# Mutating a minibinder against the PerC transcriptional activator

Target, the PerC transcriptional activator from Enterobacterales: MTAEKAEALELAGLWRRAARCWLDVMDSSTDDAERERLALRRQHCIAMANGITPDQRRYQNKQRYREQQSGAGY

Starting binder: SPRWVRRLLRLVRLFPEIAAEGERLLARYSPRVSRNPRLAGALDRRVRAVARELRETGDLEAVARKVARLMILYLQPYYQDEILGAEAADDAQ

Here is the predicted structure of the unmutated complex.
Amino acid sequence: MTAEKAEALELAGLWRRAARCWLDVMDSSTDDAERERLALRRQHCIAMANGITPDQRRYQNKQRYREQQSGAGY
Amino acid sequence: SPRWVRRLLRLVRLFPEIAAEGERLLARYSPRVSRNPRLAGALDRRVRAVARELRETGDLEAVARKVARLMILYLQPYYQDEILGAEAADDAQ
């Protein structure tokens, strides 16, 4: 497995497959700093597969709170 | 069982807060790591370094953090992959 394959899967929006492919890339890495970077990239793929980003979740929470406070349809 | 497994298991057992998880991860996923000699060798070197730090410094808190980090970097990803494999059988979200 190559990082290029994992990146191609990300670009195709196949986030779960990309995350699984990043693990295969990690299997080829023996450097802890590199493994940590790969783990974070894989974690991003997992989050995208679930359909929620941290920024998107914070925005959605703010919008919900604002709507409750105003009571207006706008 | 391989030496790196026995060494890491001994370290994990020193810390009750992580012992049960560490034992489960090692039991289930150490064969996958062992099938990759470069990865197993790297992990063995790191486990030996942590054991040496414990002997030389006695700093249990630092050792606990390093043991936890090894579990996160070398074992937990396989547990996460098992979950991802099960979820990949699902339809659209």
């Amino acid at each position: 497995m190559t990082a290029e394959k994992a990146e191609a899967l990300e670009l195709a929006g196949l986030w779960r497959r990309a995350a699984r492919c990043w693990l295969d890339v990690m299997d080829s890495s023996t450097d802890d700093a590199e493994r940590e970077r790969l783990a974070l990239r894989r974690q991003h793929c997992i989050a995208m597969a679930n359909g929620i980003t941290p920024d998107q979740r914070r925005y959605q929470n703010k919008q919900r709170y604002r709507e409750q406070q105003s009571g207006a349809g706008y | 069982s391989p030496r790196w497994v026995r060494r890491l298991l001994r370290l994990v057992r020193l810390f009750p807060e992580i012992a049960a998880e560490g034992e489960r991860l090692l039991a289930r996923y150490s064969p996958r790591v062992s099938r990759n000699p470069r990865l197993a060798g790297a992990l063995d070197r790191r486990v030996r370094a942590v054991a040496r730090e414990l002997r030389e410094t006695g700093d249990l808190e630092a050792v606990a953090r390093k043991v936890a980090r090894l579990m996160i970097l070398y074992l937990q990803p396989y547990y996460q992959d098992e979950i991802l494999g099960a979820e990949a059988a699902d339809d659209a979200q």

All structures and binding outcomes here are computed predictions, and none comes from an experiment.

## Round 1: D81I

What happens when D81I puts a nonpolar side chain in place of an acid in binder helix 4?

The result is a large predicted loss. D81 forms a salt bridge with target R20 and rests against target L23, whereas the mutant cannot be placed reliably on the target. Isoleucine could suit a neighboring leucine but cannot pair with arginine, so the missing charge is a likely cause. The starting design remains the parent.

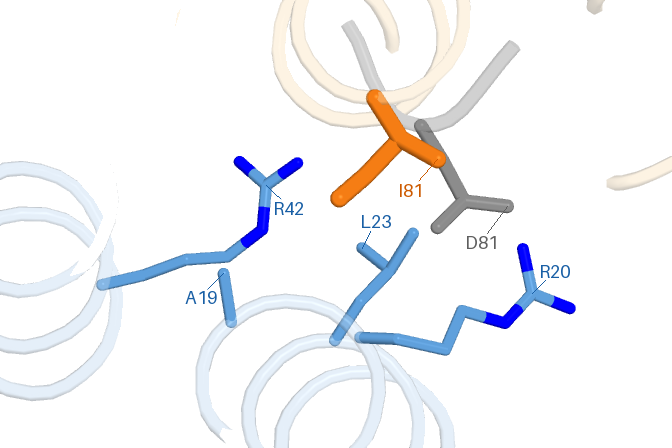
D81I, with the old side chain in gray, the new one in orange, and target A19, R20, L23 and R42 in blue. Each close-up shows one of several predicted models, with close polar atoms joined by dashes; some don't hold up in repeat predictions, and the text doesn't count them.

## Round 2: Y74F/L84R

How does the binder fare with Y74F/L84R, both in helix 4?

It ranks far worse, and the pair is dropped. In the parent, binder Y74 hydrogen-bonds to target D32 and lies against target R35, while L84 nestles among target R16, R20 and I46. The mutant has no dependable binding pose. Phenylalanine lacks the hydrogen-bonding hydroxyl, and arginine brings positive charge to an already positive patch, so either could be responsible.

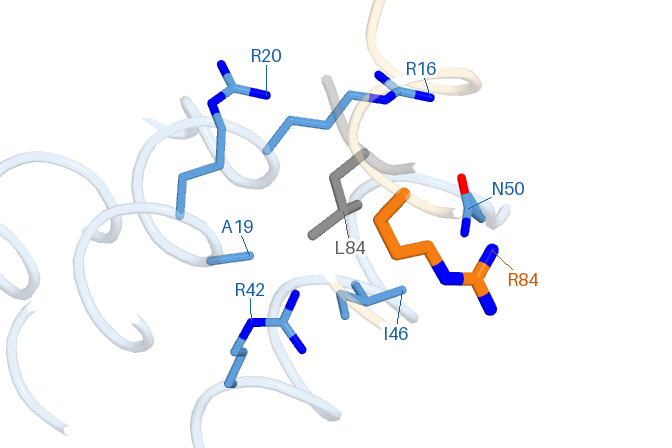
L84R, with target residues including R16, R20 and I46.

## Round 3: L84K

What does L84K do on its own?

It is predicted to be very harmful and is not kept. The leucine's contacts with target R16, R20 and I46 give way to an uncertain placement of the whole binder. Leucine can lie along the hydrocarbon stems of arginines without electrostatic cost, whereas lysine is probably repelled by their charged tips.

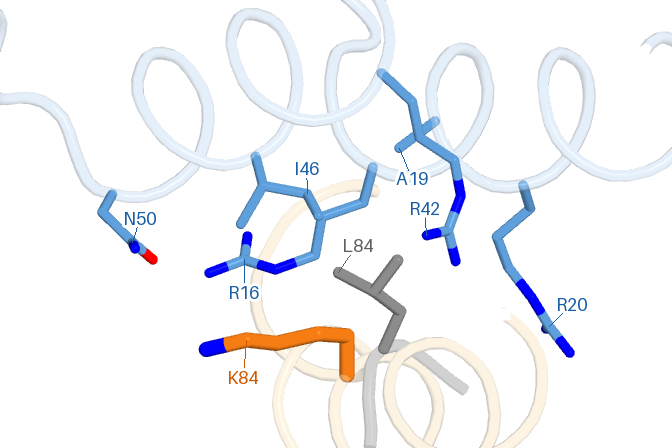
L84K laid onto the parent's pose, with target R16, R20 and I46 among the residues shown.

## Round 4: E21R/Q80E

Where does E21R/Q80E, in binder helices 2 and 4, rank against the parent?

It ranks better and becomes the new parent. The hydrogen bond from Q80 to target R42 turns into a salt bridge with E80, which adds a complementary charge with little change in shape. Binder position 21 makes no lasting target contact before or after. The salt bridge is thus a plausible explanation, though neither mutation is tested alone.

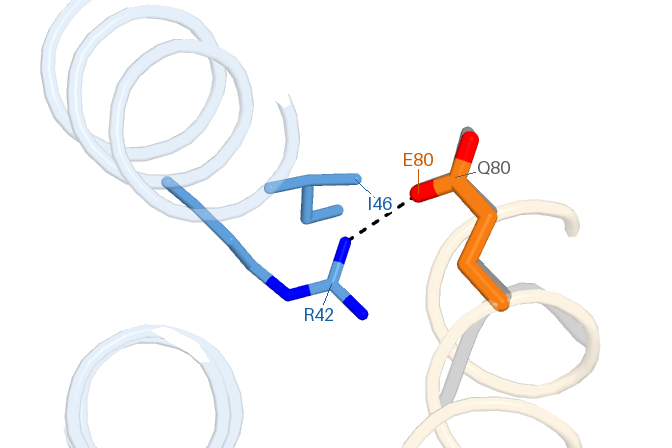
Q80E, with target R42 and I46.

## Round 5: L73Y

Does the aromatic ring of L73Y, in binder helix 4, make a difference?

The ranking is about the same, so the parent keeps its leucine. Both residues touch target E36 and make a backbone hydrogen bond to target R35, and tyrosine also reaches target A39. There seems to be room for a ring here, but the extra contact brings no predicted gain.

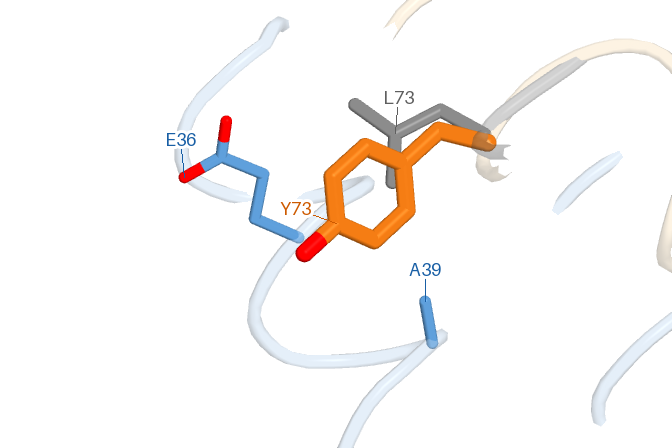
L73Y, with the old binder laid onto the new pose beside target E36 and A39.

## Round 6: L39E/E80I

What follows when L39E/E80I adds an acid to binder helix 3 and removes one from helix 4?

A large predicted loss follows, and the parent stands. No trustworthy complex emerges for the mutant. Isoleucine cannot keep the salt bridge between E80 and target R42. L39 only grazes target D27, S29 and R35, but a glutamate there might be repelled by D27. This round cannot separate the two effects.

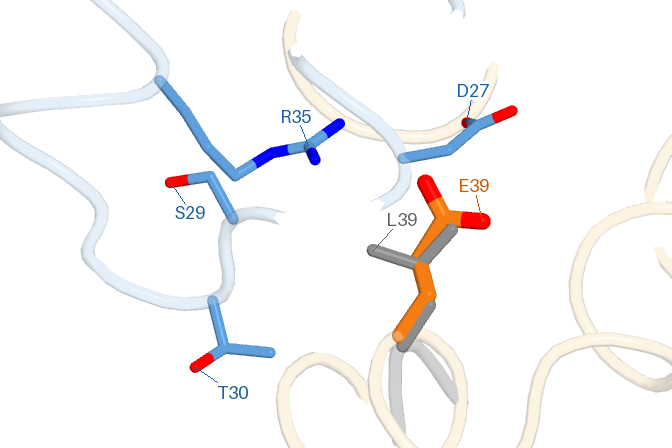
L39E laid onto the parent's pose, with target D27, S29, T30 and R35.

## Round 7: R21E/L84E

How does R21E/L84E perform, restoring the original glutamate in binder helix 2 and adding another in helix 4?

It ranks worse and is set aside. Binder position 21 again has no stable partner. Where L84 touches target R16, R20 and I46, E84 keeps only R16 and forms no salt bridge. Other contacts shift both ways, including a new bridge from binder D81 to target R42. Taken with the lysine and arginine mutants, this suggests that position 84 needs nonpolar packing more than either charge, although R21E may contribute.

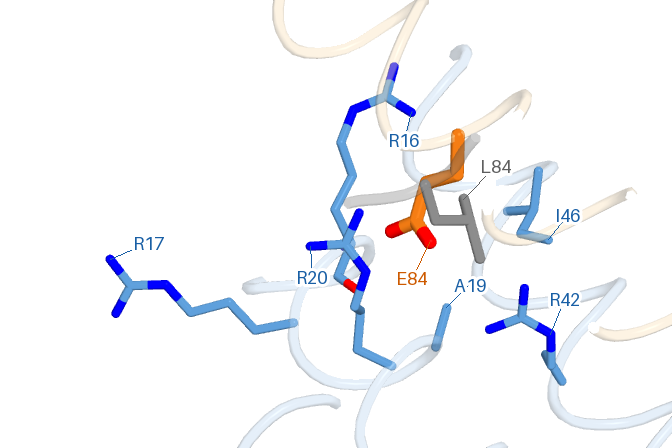
L84E, with target residues including R16, R20, R42 and I46.

## Round 8: R32L/L39R

What is the effect of R32L/L39R, which trades arginine and leucine between binder helices 2 and 3?

The trade is predicted to be very harmful and is discarded. In the parent, binder R32 just brushes target L23, and L39 skims target D27, S29 and R35. The mutant's position on the target is uncertain. Such light contacts do not explain so large a loss, and either mutation might disturb the binder's own structure.

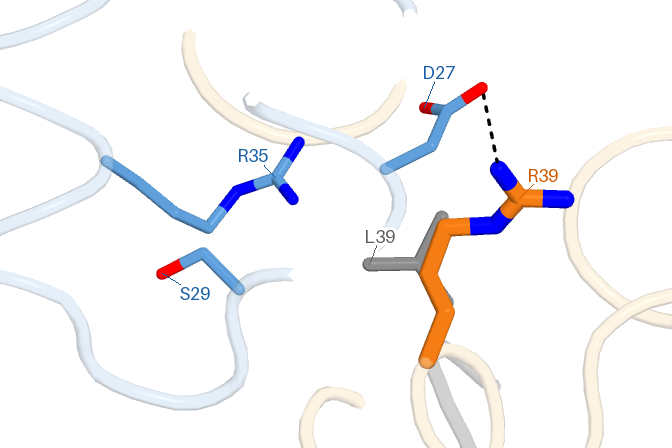
L39R, with target D27, S29 and R35.

## Round 9: L39E

How does L39E rank when binder E80 is left in place?

It ranks far worse, leaving the parent unchanged. Once more there is no reliable pose, so L39E alone is enough for a loss like that of round 6, and the cost of E80I remains unknown. Since L39 hardly meets the target, its nonpolar bulk may instead support the binder's fold or fill a space that tolerates charge poorly.

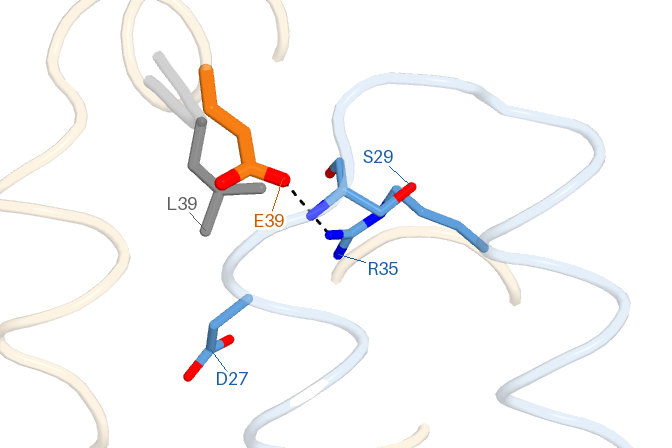
L39E, with target D27, S29 and R35.

## Round 10: I72R

What comes of placing a long, positive side chain in binder helix 4 with I72R?

The mutation gives a predicted gain and is carried forward. I72 has no persistent target contact, but R72 forms a salt bridge with target E36 and touches target Q68 and Y74. Binder I18 and R21 also pick up contacts with the target's Y74, while binder E87 loses its packing against target R16. Arginine's reach and charge probably let an idle position engage the target's acidic patch.

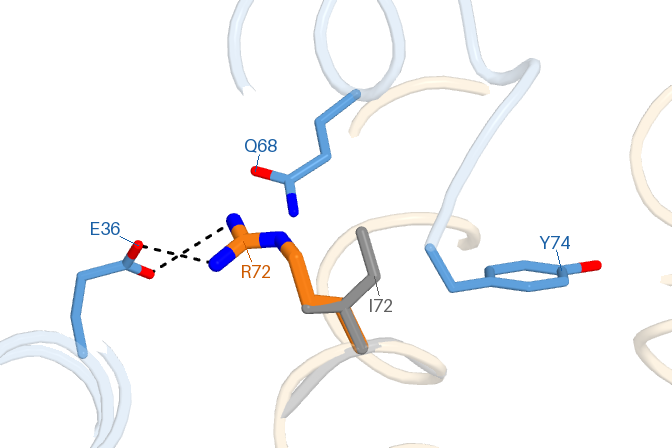
I72R, with the old binder laid onto the new pose beside target E36, Q68 and Y74.

## Round 11: N36M/A42R

How does the binder respond to N36M/A42R, in a loop and the adjoining helix 3?

It ranks worse, and neither mutation is kept. N36 hydrogen-bonds to the backbone of target D27, whereas M36 merely leans on that residue. A42 fits against target T30, while R42 of the binder bonds to the backbone of target S29 and comes close to the like charge of target R35. Binder R46 also loses its bond to the target T30 backbone. Repulsion and lost hydrogen bonds could both contribute.

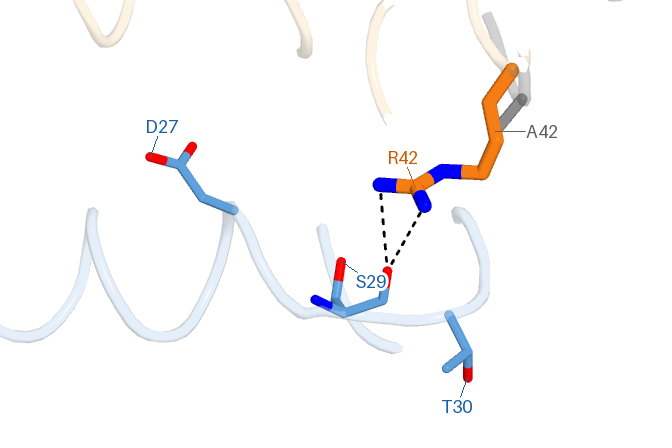
A42R, with target D27, S29 and T30.

## Round 12: A19Y/M71L

Does A19Y/M71L, in binder helices 2 and 4, shift the ranking?

The pair is predicted to be harmless but no improvement, so the parent stays. Binder position 19 has no regular target contact with either side chain. L71 gives up the contact of M71 with target Y74, and binder I18 and G22 lose their hold on that tyrosine too. This end of the target therefore appears to contribute little.

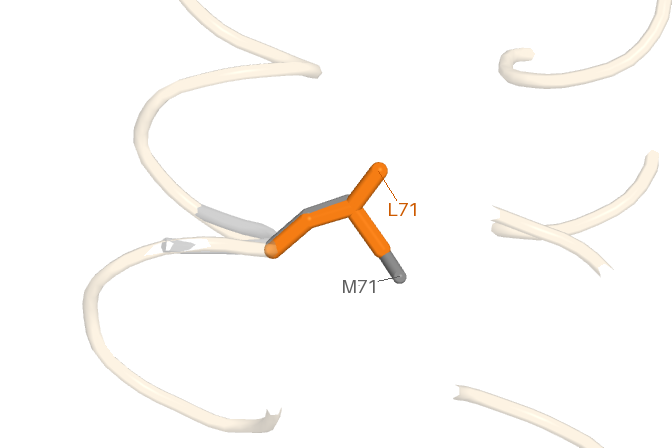
M71L, with the old binder laid onto the new pose and no target residue near enough to draw.

## Round 13: L73I/E87S

What results from L73I/E87S, in binder helix 4 and the loop after it?

The pair is predicted to be helpful and joins the parent. I73 keeps the leucine's contacts with target D32 and E36 and its backbone hydrogen bond to target R35, and now packs against R35 as well. S87 gives up the salt bridge from E87 to target R16. Among other shifts, binder P77 meets target M26 and binder E80 hydrogen-bonds to target Q43. Isoleucine's branching may seat the helix more snugly, but the gain cannot be assigned to one mutation.

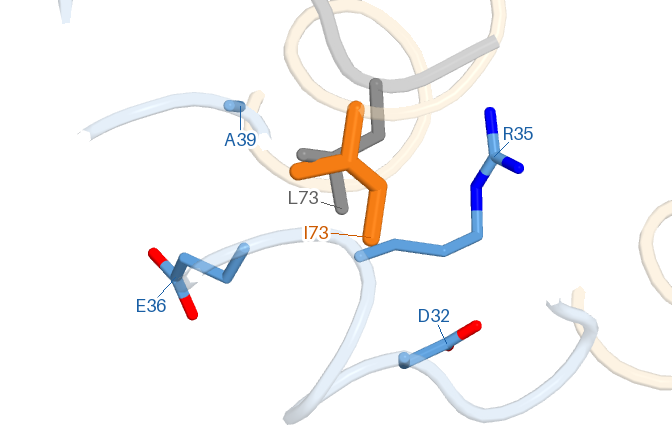
L73I, with target D32, R35, E36 and A39.

## Round 14: R46N/D90Q

What happens when R46N/D90Q removes charges from binder helix 3 and the terminal loop?

There is essentially no predicted change, and the parent is retained. R46 forms a salt bridge with target D32 and bonds to the backbone of target T30, while N46 offers only a hydrogen bond to D32. Q90 loses the bridge from D90 to target R16, but binder D91 takes it over. These replacements may cushion both losses.

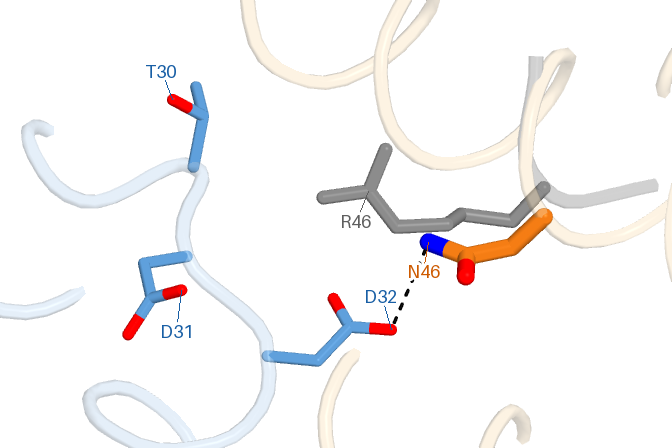
R46N, with target T30, D31 and D32.

## Round 15: L39A/R69K

How do the shorter side chains of L39A/R69K fare in binder helices 3 and 4?

They bring a large predicted loss and are dropped. R69 bridges both target D32 and E36, whereas K69 reaches only E36. A39 retains just a faint contact with target D27, and binder Y74 stops packing against target D32. Arginine's broad tip may be better at spanning two acids, but position 39 is already sensitive to mutation, so losing the leucine could matter as much or more.

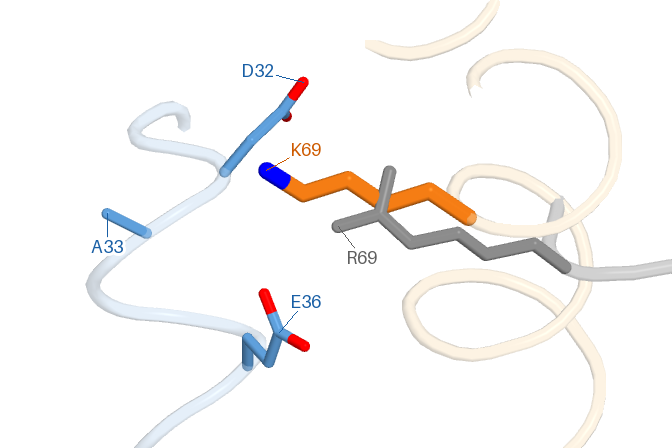
R69K, with target D32, A33 and E36.

## Round 16: I18N/D90S

Where does I18N/D90S, in binder helix 2 and the terminal loop, leave the design?

It ranks about level with the parent and is not adopted. Unlike I18, N18 engages target A72 and Y74 through hydrogen bonds. S90 loses the salt bridge to target R16, and the bridges from binder R69 to target D32 and binder R72 to target E36 also disappear. The new contacts may offset the lost ones.

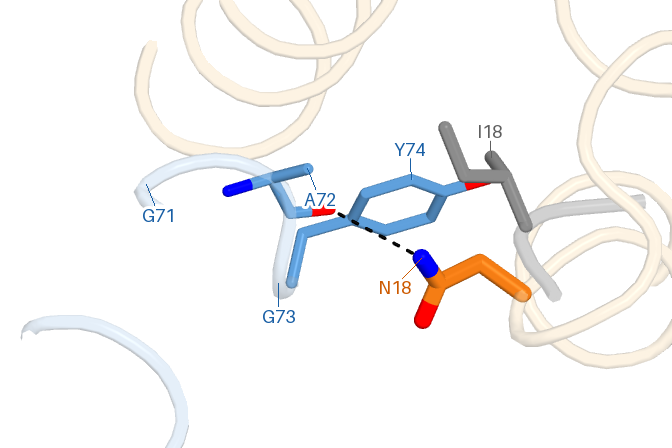
I18N, with target G71, A72, G73 and Y74.

## Round 17: G85N

What does G85N do by adding a side chain to binder helix 4?

It is predicted to be neutral, so glycine stays. G85 scarcely reaches target R20, while N85 hydrogen-bonds to it, and binder D91 gains a bridge to target R16. Meanwhile, binder L84 loses contact with target I46, and binder R69 loses its bridge to target D32. The exchange appears to be roughly even.

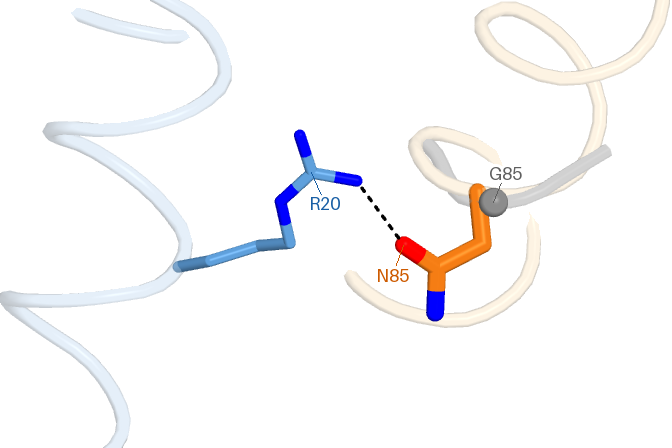
G85N, with target R20.

## Round 18: G22M/D90Q

How does G22M/D90Q, in binder helix 2 and the terminal loop, compare with the parent?

The two rank about the same, and the parent is kept. Neither G22 nor M22 makes sustained contact with the target, and Q90 again loses the salt bridge to target R16. Every variant lacking D90 ranks near its parent, which suggests that this residue is dispensable.

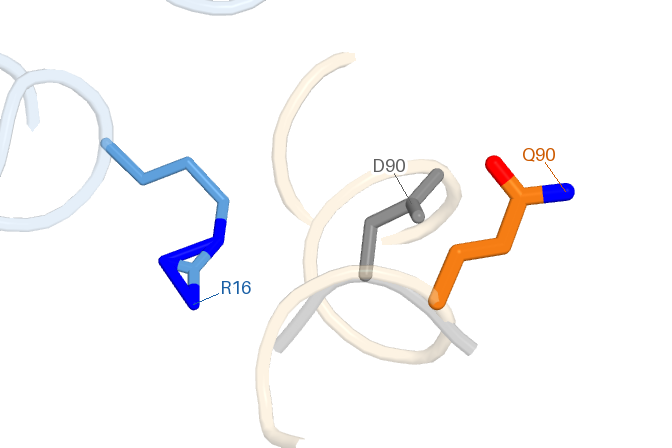
D90Q, with target R16.

## The best design and what PerC favors

The best design comes from round 13, carries E21R/I72R/L73I/Q80E/E87S, and ranks far better than the start, with a confidently predicted interface.

Its sequence: SPRWVRRLLRLVRLFPEIAARGERLLARYSPRVSRNPRLAGALDRRVRAVARELRETGDLEAVARKVARLMRIYLQPYYEDEILGASAADDAQ

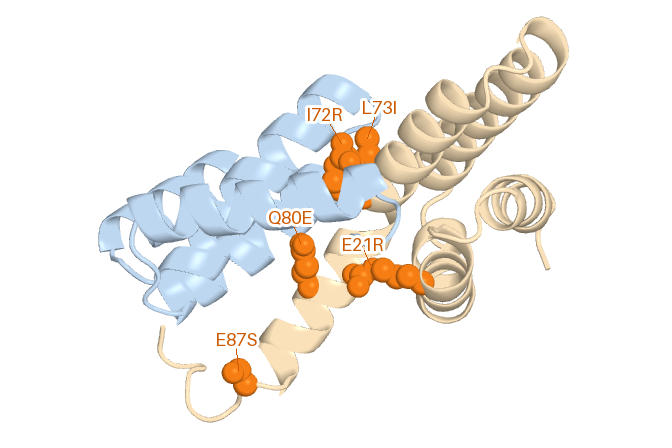
The whole final complex, with the target in pale blue, the binder in pale orange, and side chains that differ from the start as orange spheres.

The predictions favor a binder whose helix 4 matches two oppositely charged patches. Toward target D32 and E36, they favor arginines at binder positions 69 and 72. Toward target R20 and R42, they favor acids at 80 and 81. Single mutations support R72 and D81, while the evidence for R69 and E80 comes from pairs.

Packing accompanies these charges. Binder position 73 accepts several bulky side chains, with isoleucine in the best design, and position 84 favors leucine against target R16 and I46. Binder Y74 and Y78 combine packing with hydrogen bonds to target D32 and D27, and P77 rests on target M26, though none is tested alone. Outside this helix, the predictions favor keeping binder L39 despite its faint contacts, along with the hydrogen-bonding N36 and small A42 as a pair.

The changes to avoid are charge at binder position 39 or 84, a nonpolar replacement for D81, and probably added positive charge beside the target's arginines. Binder D90 and contacts with the target's far end appear to matter much less to predicted binding.